Client: This site mixes aromatic rings with loops rich in glycine and proline. How does a binder cover that oily surface without stranding the polar backbone groups beside it? The target is a YjbQ family protein from Thermoprotei.

Target sequence: MRILKQEDFFIVTHGPTKLFDITERVAEIAKDIDIGLVNVFSKGSTGGLVVLPRDSNTIENYEKDLWKLIPIYGWRHPGNAYAHLRSSLIGTSINVIVEKGKLLLPPRNGIFFLENQFTNARRRHILVTIIVE

Starting binder: GKTPAQLRDEIEFLKERIKQFKRYLAEQKAEKRRLKRALRNGTSSMSPAELRQAIRDAKANIREAKSAIRYFKRKKRGAERALQ

Consultant: The binder offers mainly two helices, whose side chains must balance burial against hydrogen bonding. Every structure and outcome here is computed, so however plausible, none is a measurement. All edits are to the binder, and each variant is compared with the template, the best design so far.

Client: Rank asparagine 61 to tyrosine against the starting template. Which binds more strongly?

Consultant: The variant is predicted to be stronger and becomes the template. From helix 2, Asn61 reaches only the target's Gly79, while tyrosine also lies against Asn80. A broad ring probably covers this loop better.

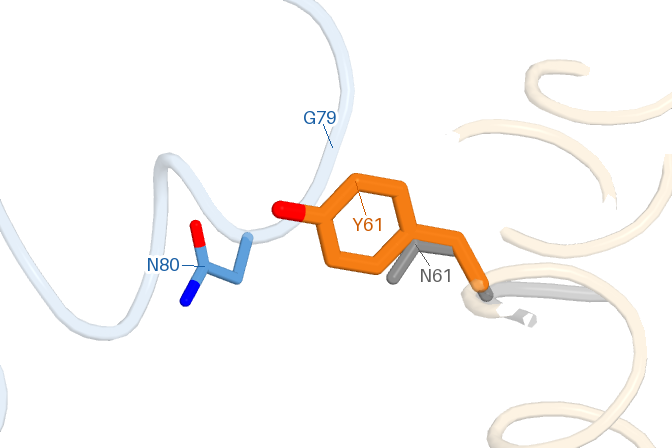
Asparagine 61 to tyrosine beside target Gly79 and Asn80, with the old side chain gray, the new one orange and target residues blue. In every panel, a dashed line is a polar contact in that particular model; the description keeps to bonds found in a majority of the models.

Client: How does binding compare after glutamate 27 to aspartate with phenylalanine 72 to tyrosine?

Consultant: It is predicted to be comparable, so the template stays. On helix 1, the shorter Asp27 keeps the hydrogen bond to the target's Gly74 backbone but leaves Tyr73. On helix 2, Tyr72 only grazes the target's Pro16 and Trp67, where phenylalanine nestles. New contacts with target Phe118 may compensate.

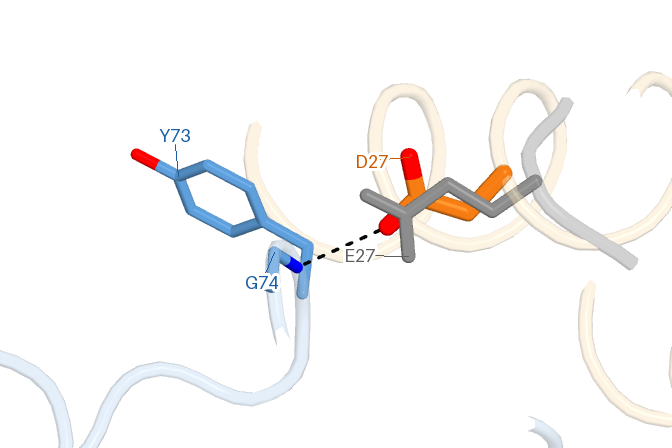
Glutamate 27 to aspartate, near target Tyr73 and Gly74.

Client: Is phenylalanine 21 to leucine with glutamate 27 to arginine an improvement?

Consultant: No, a predicted regression. On helix 1, Leu21 keeps the target's Ile72 and gains Phe118, but gives up Pro16 and Trp67. Arg27 abandons target Tyr73 and Gly74 to bond with the backbone of Trp75 and Arg76. Either lost ring coverage or the reversed charge could be responsible.

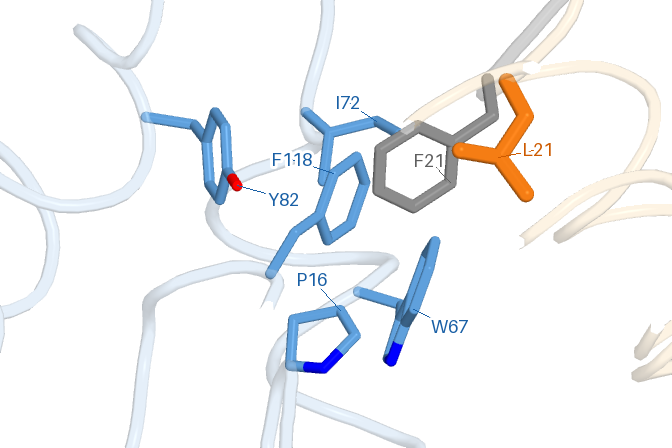
Phenylalanine 21 to leucine, among target Pro16, Trp67, Ile72 and Phe118.

Client: Which way does affinity move with serine 67 to aspartate and alanine 68 to valine?

Consultant: Downward, in the prediction. Both small helix 2 residues rest against the target's Phe118, and the variant has no reliable placement. A charge or a branched side chain may fit poorly so close to that ring.

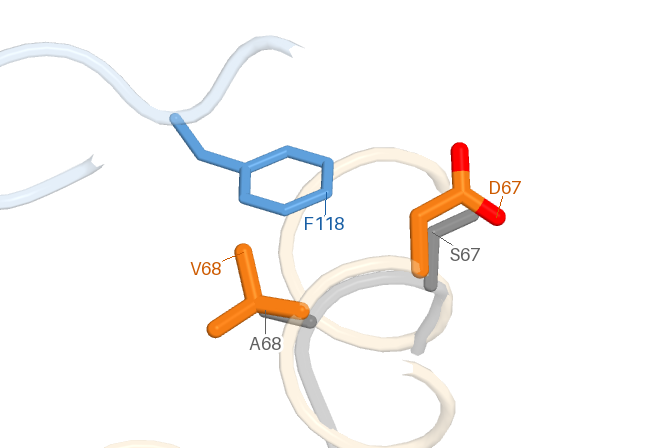
Serine 67 to aspartate and alanine 68 to valine, by target Phe118.

Client: Which ranks higher, tyrosine 24 to leucine or the template?

Consultant: The template is predicted to bind far more strongly. From helix 1, Tyr24 touches the target's Ile72, Tyr73, Gly79 and Tyr82 and hydrogen-bonds to the Gly79 backbone. Leucine cannot make that bond, but the variant's position is too uncertain to establish a cause.

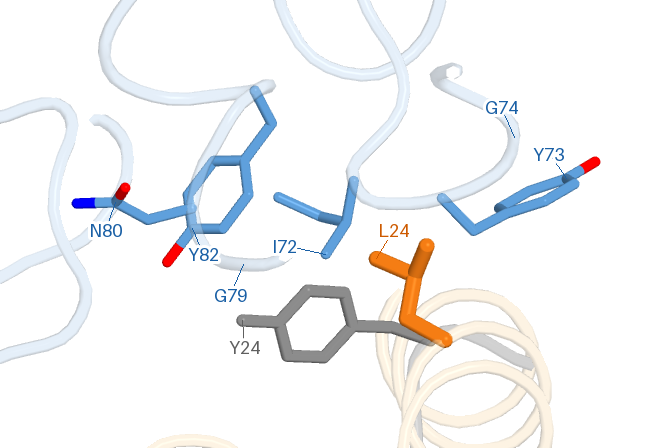
Tyrosine 24 to leucine, overlaid on the earlier pose near target Ile72, Tyr73, Gly79 and Tyr82.

Client: How does the binder fare with arginine 23 to lysine and tyrosine 71 to lysine?

Consultant: It is expected to bind better, and both edits carry forward. On helix 1, Lys23 still leans on the target's Tyr73, without arginine's hydrogen bond. On helix 2, Lys71 merely brushes target Phe118 and its neighbours, while the binder's Glu64 gains contact with that ring. Removing Tyr71 may make room, though neither edit is isolated.

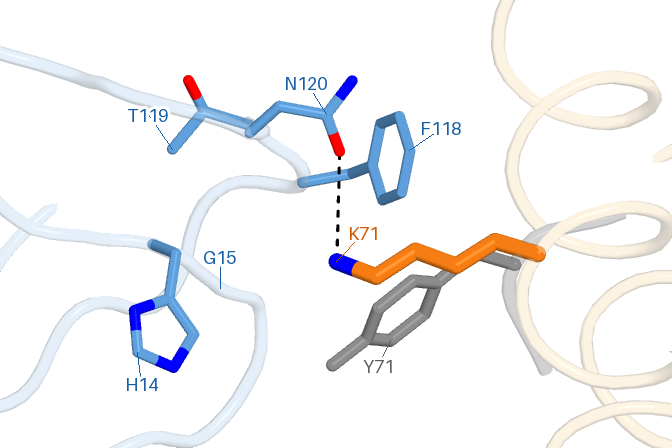
Tyrosine 71 to lysine, near target Gly15, Phe118, Thr119 and Asn120.

Client: Does glutamine 20 to tryptophan with glutamate 64 to tyrosine improve binding?

Consultant: No, the predicted regression is large, with no dependable docking. Gln20, on helix 1, hydrogen-bonds to the backbone of the target's Trp67 and Ile72 while nestling against Pro71 and Tyr73. A bulky indole is unlikely to reproduce that. The other edit removes the acid on helix 2 that bonds to target Gln117.

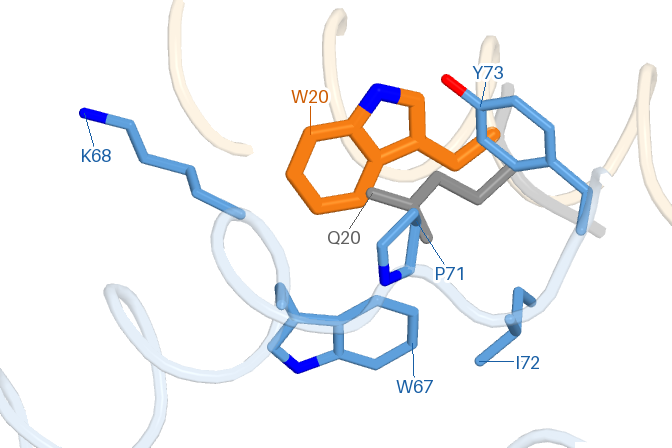
Glutamine 20 to tryptophan, among target Trp67, Pro71, Ile72 and Tyr73.

Client: Where does affinity go with glutamine 28 to arginine and tyrosine 61 to phenylalanine?

Consultant: Sharply downward, as modelled, and no trustworthy complex emerges. Gln28, on helix 1, bonds to the target's Gly79 backbone, and Tyr61 covers the same loop. Arginine may be too long, or the missing hydroxyl may matter.

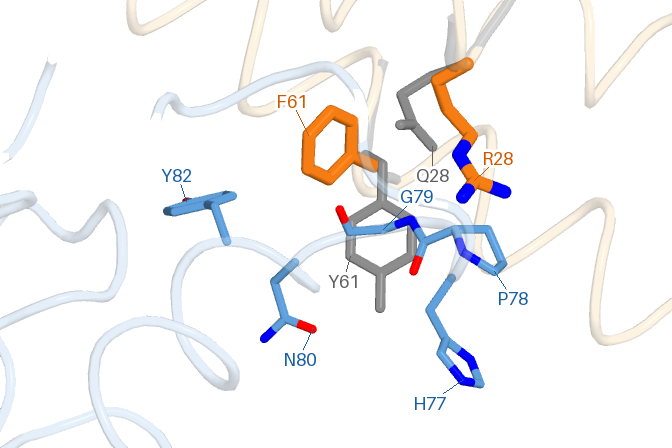
Glutamine 28 to arginine and tyrosine 61 to phenylalanine, overlaid on the earlier pose by target Gly79 and Asn80.

Client: Rank tyrosine 24 to arginine with glutamine 28 to alanine against the template.

Consultant: The template is predicted to be much stronger. Both original side chains hydrogen-bond to the target's Gly79 backbone. Replacing them together plausibly loosens that loop and puts a charge beside target Ile72, but the variant cannot be placed with confidence.

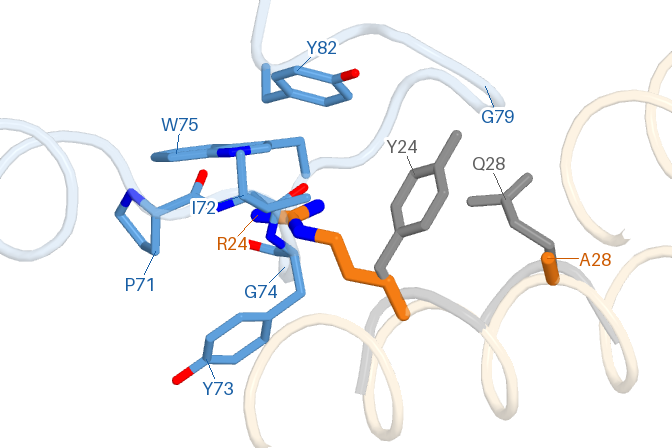
Tyrosine 24 to arginine and glutamine 28 to alanine, overlaid on the earlier pose near target Ile72, Gly79 and Tyr82.

Client: How do glutamate 64 to tyrosine and alanine 68 to serine compare?

Consultant: Predicted binding is similar, and the template stays. Tyr64 keeps the target's Phe118, adds Pro16 and trades the Gln117 bond for one to the Gly15 backbone. Ser68 loses Phe118, so gains and losses may cancel. Since Tyr64 is tolerated here, Trp20 is the likelier cause of the earlier drop.

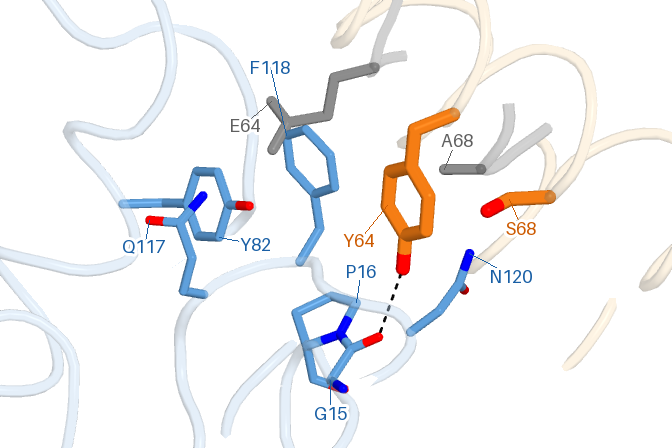
Glutamate 64 to tyrosine and alanine 68 to serine, near target Gly15, Pro16, Gln117 and Phe118.

Client: Is tyrosine 24 to leucine with alanine 68 to glycine an improvement?

Consultant: Yes, a predicted improvement, giving a new template. Leu24 retains only the target's Ile72, and Gly68 hardly reaches Phe118. However, the binder's Tyr61 gains a hydrogen bond to target Asn80, and its Lys71 one to the Gly15 backbone. Smaller side chains may let the helices settle differently. Leucine's earlier drop comes without Gly68, Lys23 or Lys71, so context seems decisive.

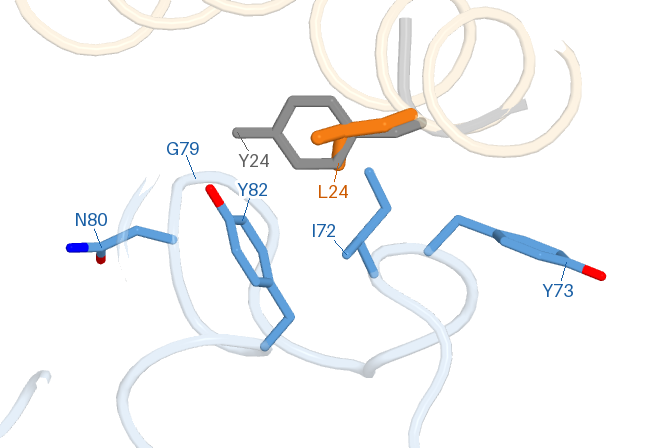
Tyrosine 24 to leucine, near target Ile72, Gly79 and Tyr82.

Client: Which direction does glutamine 20 to arginine take affinity?

Consultant: Steeply downward, by prediction, with no convincing bound arrangement. This edit stands alone, supporting the importance of Gln20. Its amide can both donate and accept hydrogen bonds along the target's backbone at Trp67 and Ile72, whereas arginine is longer, charged and only donates.

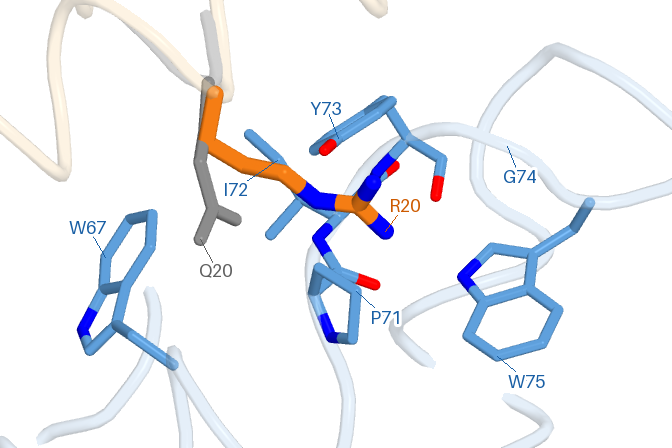
Glutamine 20 to arginine, overlaid on the earlier pose among target Trp67, Pro71, Ile72 and Tyr73.

Client: Which is stronger, the template or lysine 19 to leucine with methionine 46 to arginine?

Consultant: Neither; they look equivalent in the prediction, so the template stays. Position 19 on helix 1 and position 46 in a loop make no lasting target contact before or after, which probably explains the indifference.

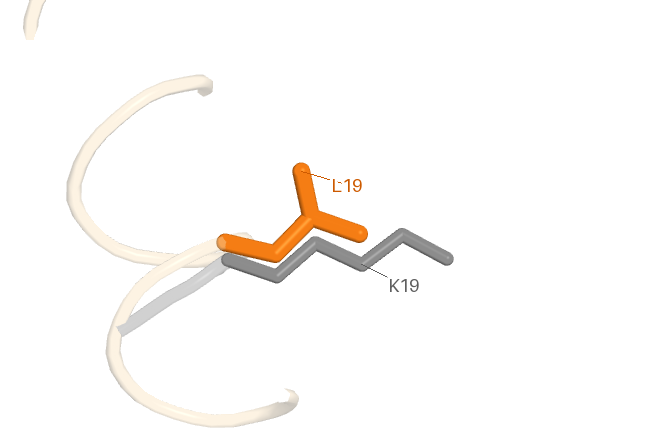
Lysine 19 to leucine, with no target residue close enough to show.

Client: How does binding compare following phenylalanine 21 to tryptophan and glutamate 64 to phenylalanine?

Consultant: It is predicted to be far worse. Trp21 meets the same target residues as before, while Phe64 keeps Phe118 and adds Thr119 but loses the Gln117 bond. The binder shifts, breaking its bonds to the target's Gly79 and Gly15 backbones. The combined bulk may push it out of register.

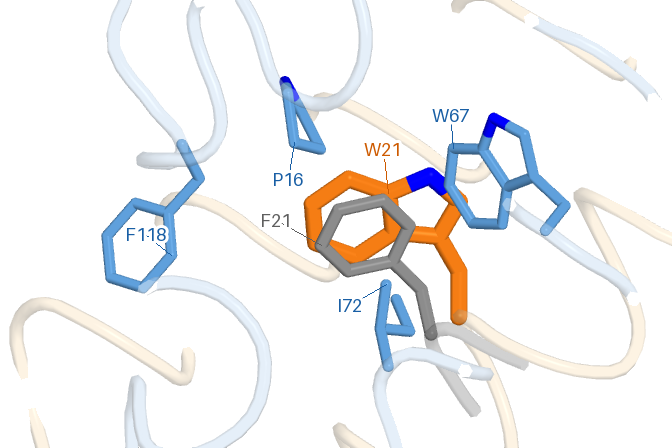
Phenylalanine 21 to tryptophan, among target Pro16, Trp67, Ile72 and Phe118.

Client: Does glutamate 27 to leucine with lysine 71 to arginine improve things?

Consultant: No, a computed regression. Arg71 keeps the bond to the target's Gly15, adds bonds to Thr119 and Asn120, and touches Phe118. Leu27, however, loses target Tyr73 and the Gly74 backbone bond, which may outweigh those gains.

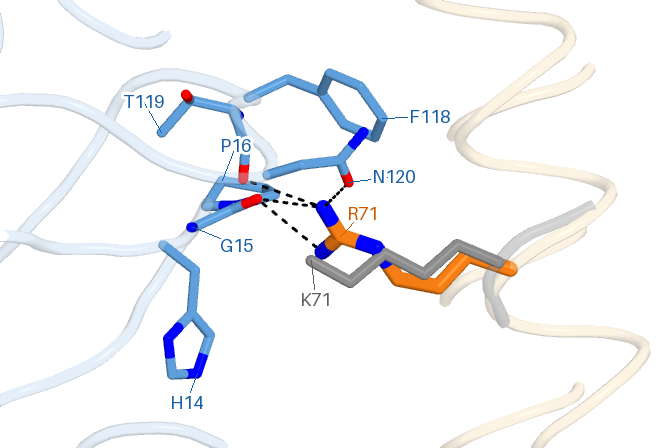
Lysine 71 to arginine, near target Gly15, Phe118, Thr119 and Asn120.

Client: Which way does affinity move with leucine 24 to phenylalanine and glutamate 27 to alanine?

Consultant: Downward, as modelled. Phe24 regains the target's Gly79 and Tyr82, but Ala27 contacts nothing steadily, and the binder's Gln28 and Lys71 lose their backbone bonds. Extra ring contact apparently cannot replace those polar links.

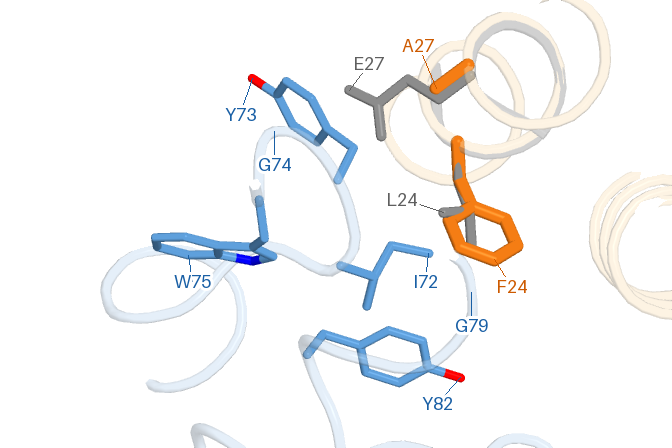
Leucine 24 to phenylalanine and glutamate 27 to alanine, near target Ile72, Tyr73, Gly74 and Tyr82.

Client: Rank arginine 17 to proline against the template.

Consultant: The template is predicted to bind far more strongly. Arg17, on helix 1, lies against the target's Trp67, and the variant finds no assured placement. Proline lacks a backbone NH and can bend a helix, which this particular sequence may not accommodate.

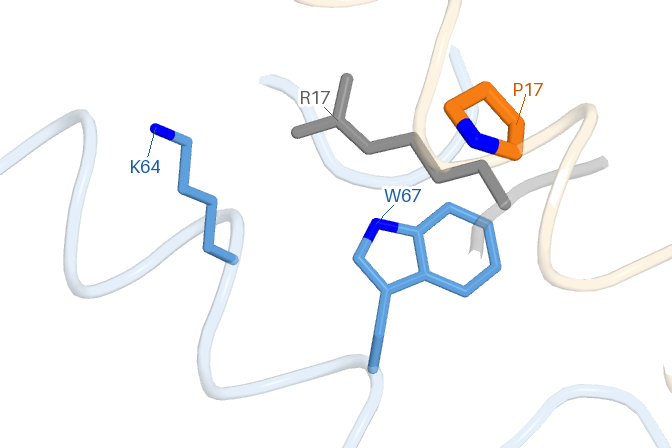
Arginine 17 to proline, near target Lys64 and Trp67.

Client: How does the binder compare after lysine 23 to phenylalanine and phenylalanine 72 to threonine?

Consultant: Expected binding is comparable, and the template stays. Phe23 still covers the target's Tyr73, without the hydrogen bond lysine makes in this template. Thr72 lets go of target Pro16. Neither lost interaction looks essential.

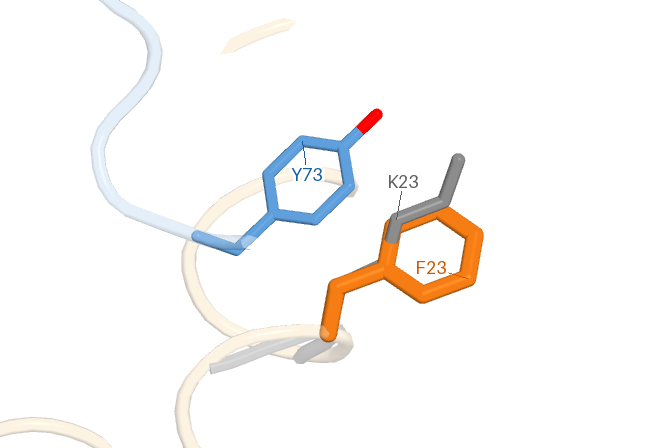
Lysine 23 to phenylalanine, beside target Tyr73.

Client: Is arginine 17 to proline with phenylalanine 72 to glutamate an improvement?

Consultant: Yes, a predicted improvement, and both edits are kept. Pro17 sits against the target's Trp67, as arginine does, while Glu72 leaves Pro16, and the binder's Lys23 and Lys71 lose hydrogen bonds. Proline alone fares badly on this same template, so Glu72 makes the difference in its presence. The contacts do not explain why.

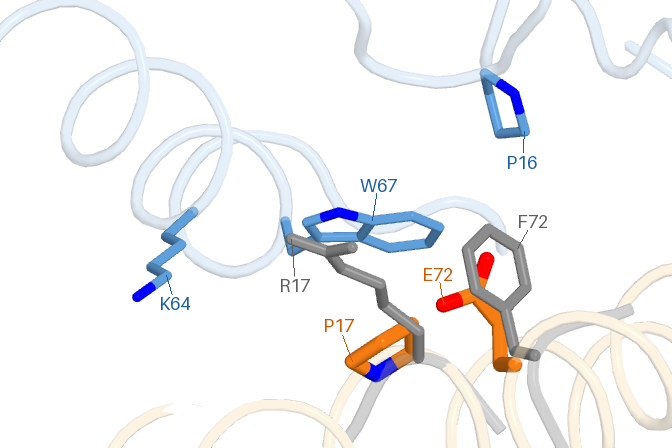
Arginine 17 to proline and phenylalanine 72 to glutamate, near target Pro16, Lys64 and Trp67.

Client: Which design is best overall?

Consultant: That last variant, which has a confidently modelled interface and is predicted to bind far better than the start. It carries Pro17, Lys23, Leu24, Tyr61, Gly68, Lys71 and Glu72.

Final binder: GKTPAQLRDEIEFLKEPIKQFKKLLAEQKAEKRRLKRALRNGTSSMSPAELRQAIRDAKAYIREAKSGIRKEKRKKRGAERALQ

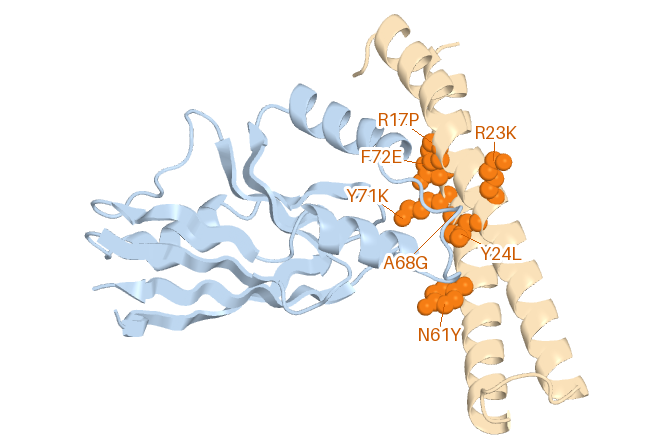
The final complex, with the target pale blue, the binder pale orange and side chains that differ from the start as orange spheres.

Client: What does this target want from a binder?

Consultant: The predictions favor polar side chains on helix 1 that reach the target's backbone: Gln20 for Trp67 and Ile72, an acid at 27 for Gly74, and probably Gln28 for Gly79. Around them, the binder's Phe13 and Phe21 cover target Trp67, and its Asp9 pairs with target Lys64, though positions 9 and 13 are untested. On helix 2, they favor Tyr61 against the target's Gly79 and Asn80, and small residues at 67 and 68 beside Phe118.

Binder positions 19, 23, 46 and 72 look permissive. The predictions argue against large replacements for Gln20, losing the acid at 27, and adding bulk at 21 and 64 together. They favor Leu24 and Pro17 only in company, the first with Gly68 in a binder carrying Lys23 and Lys71, the second with Glu72.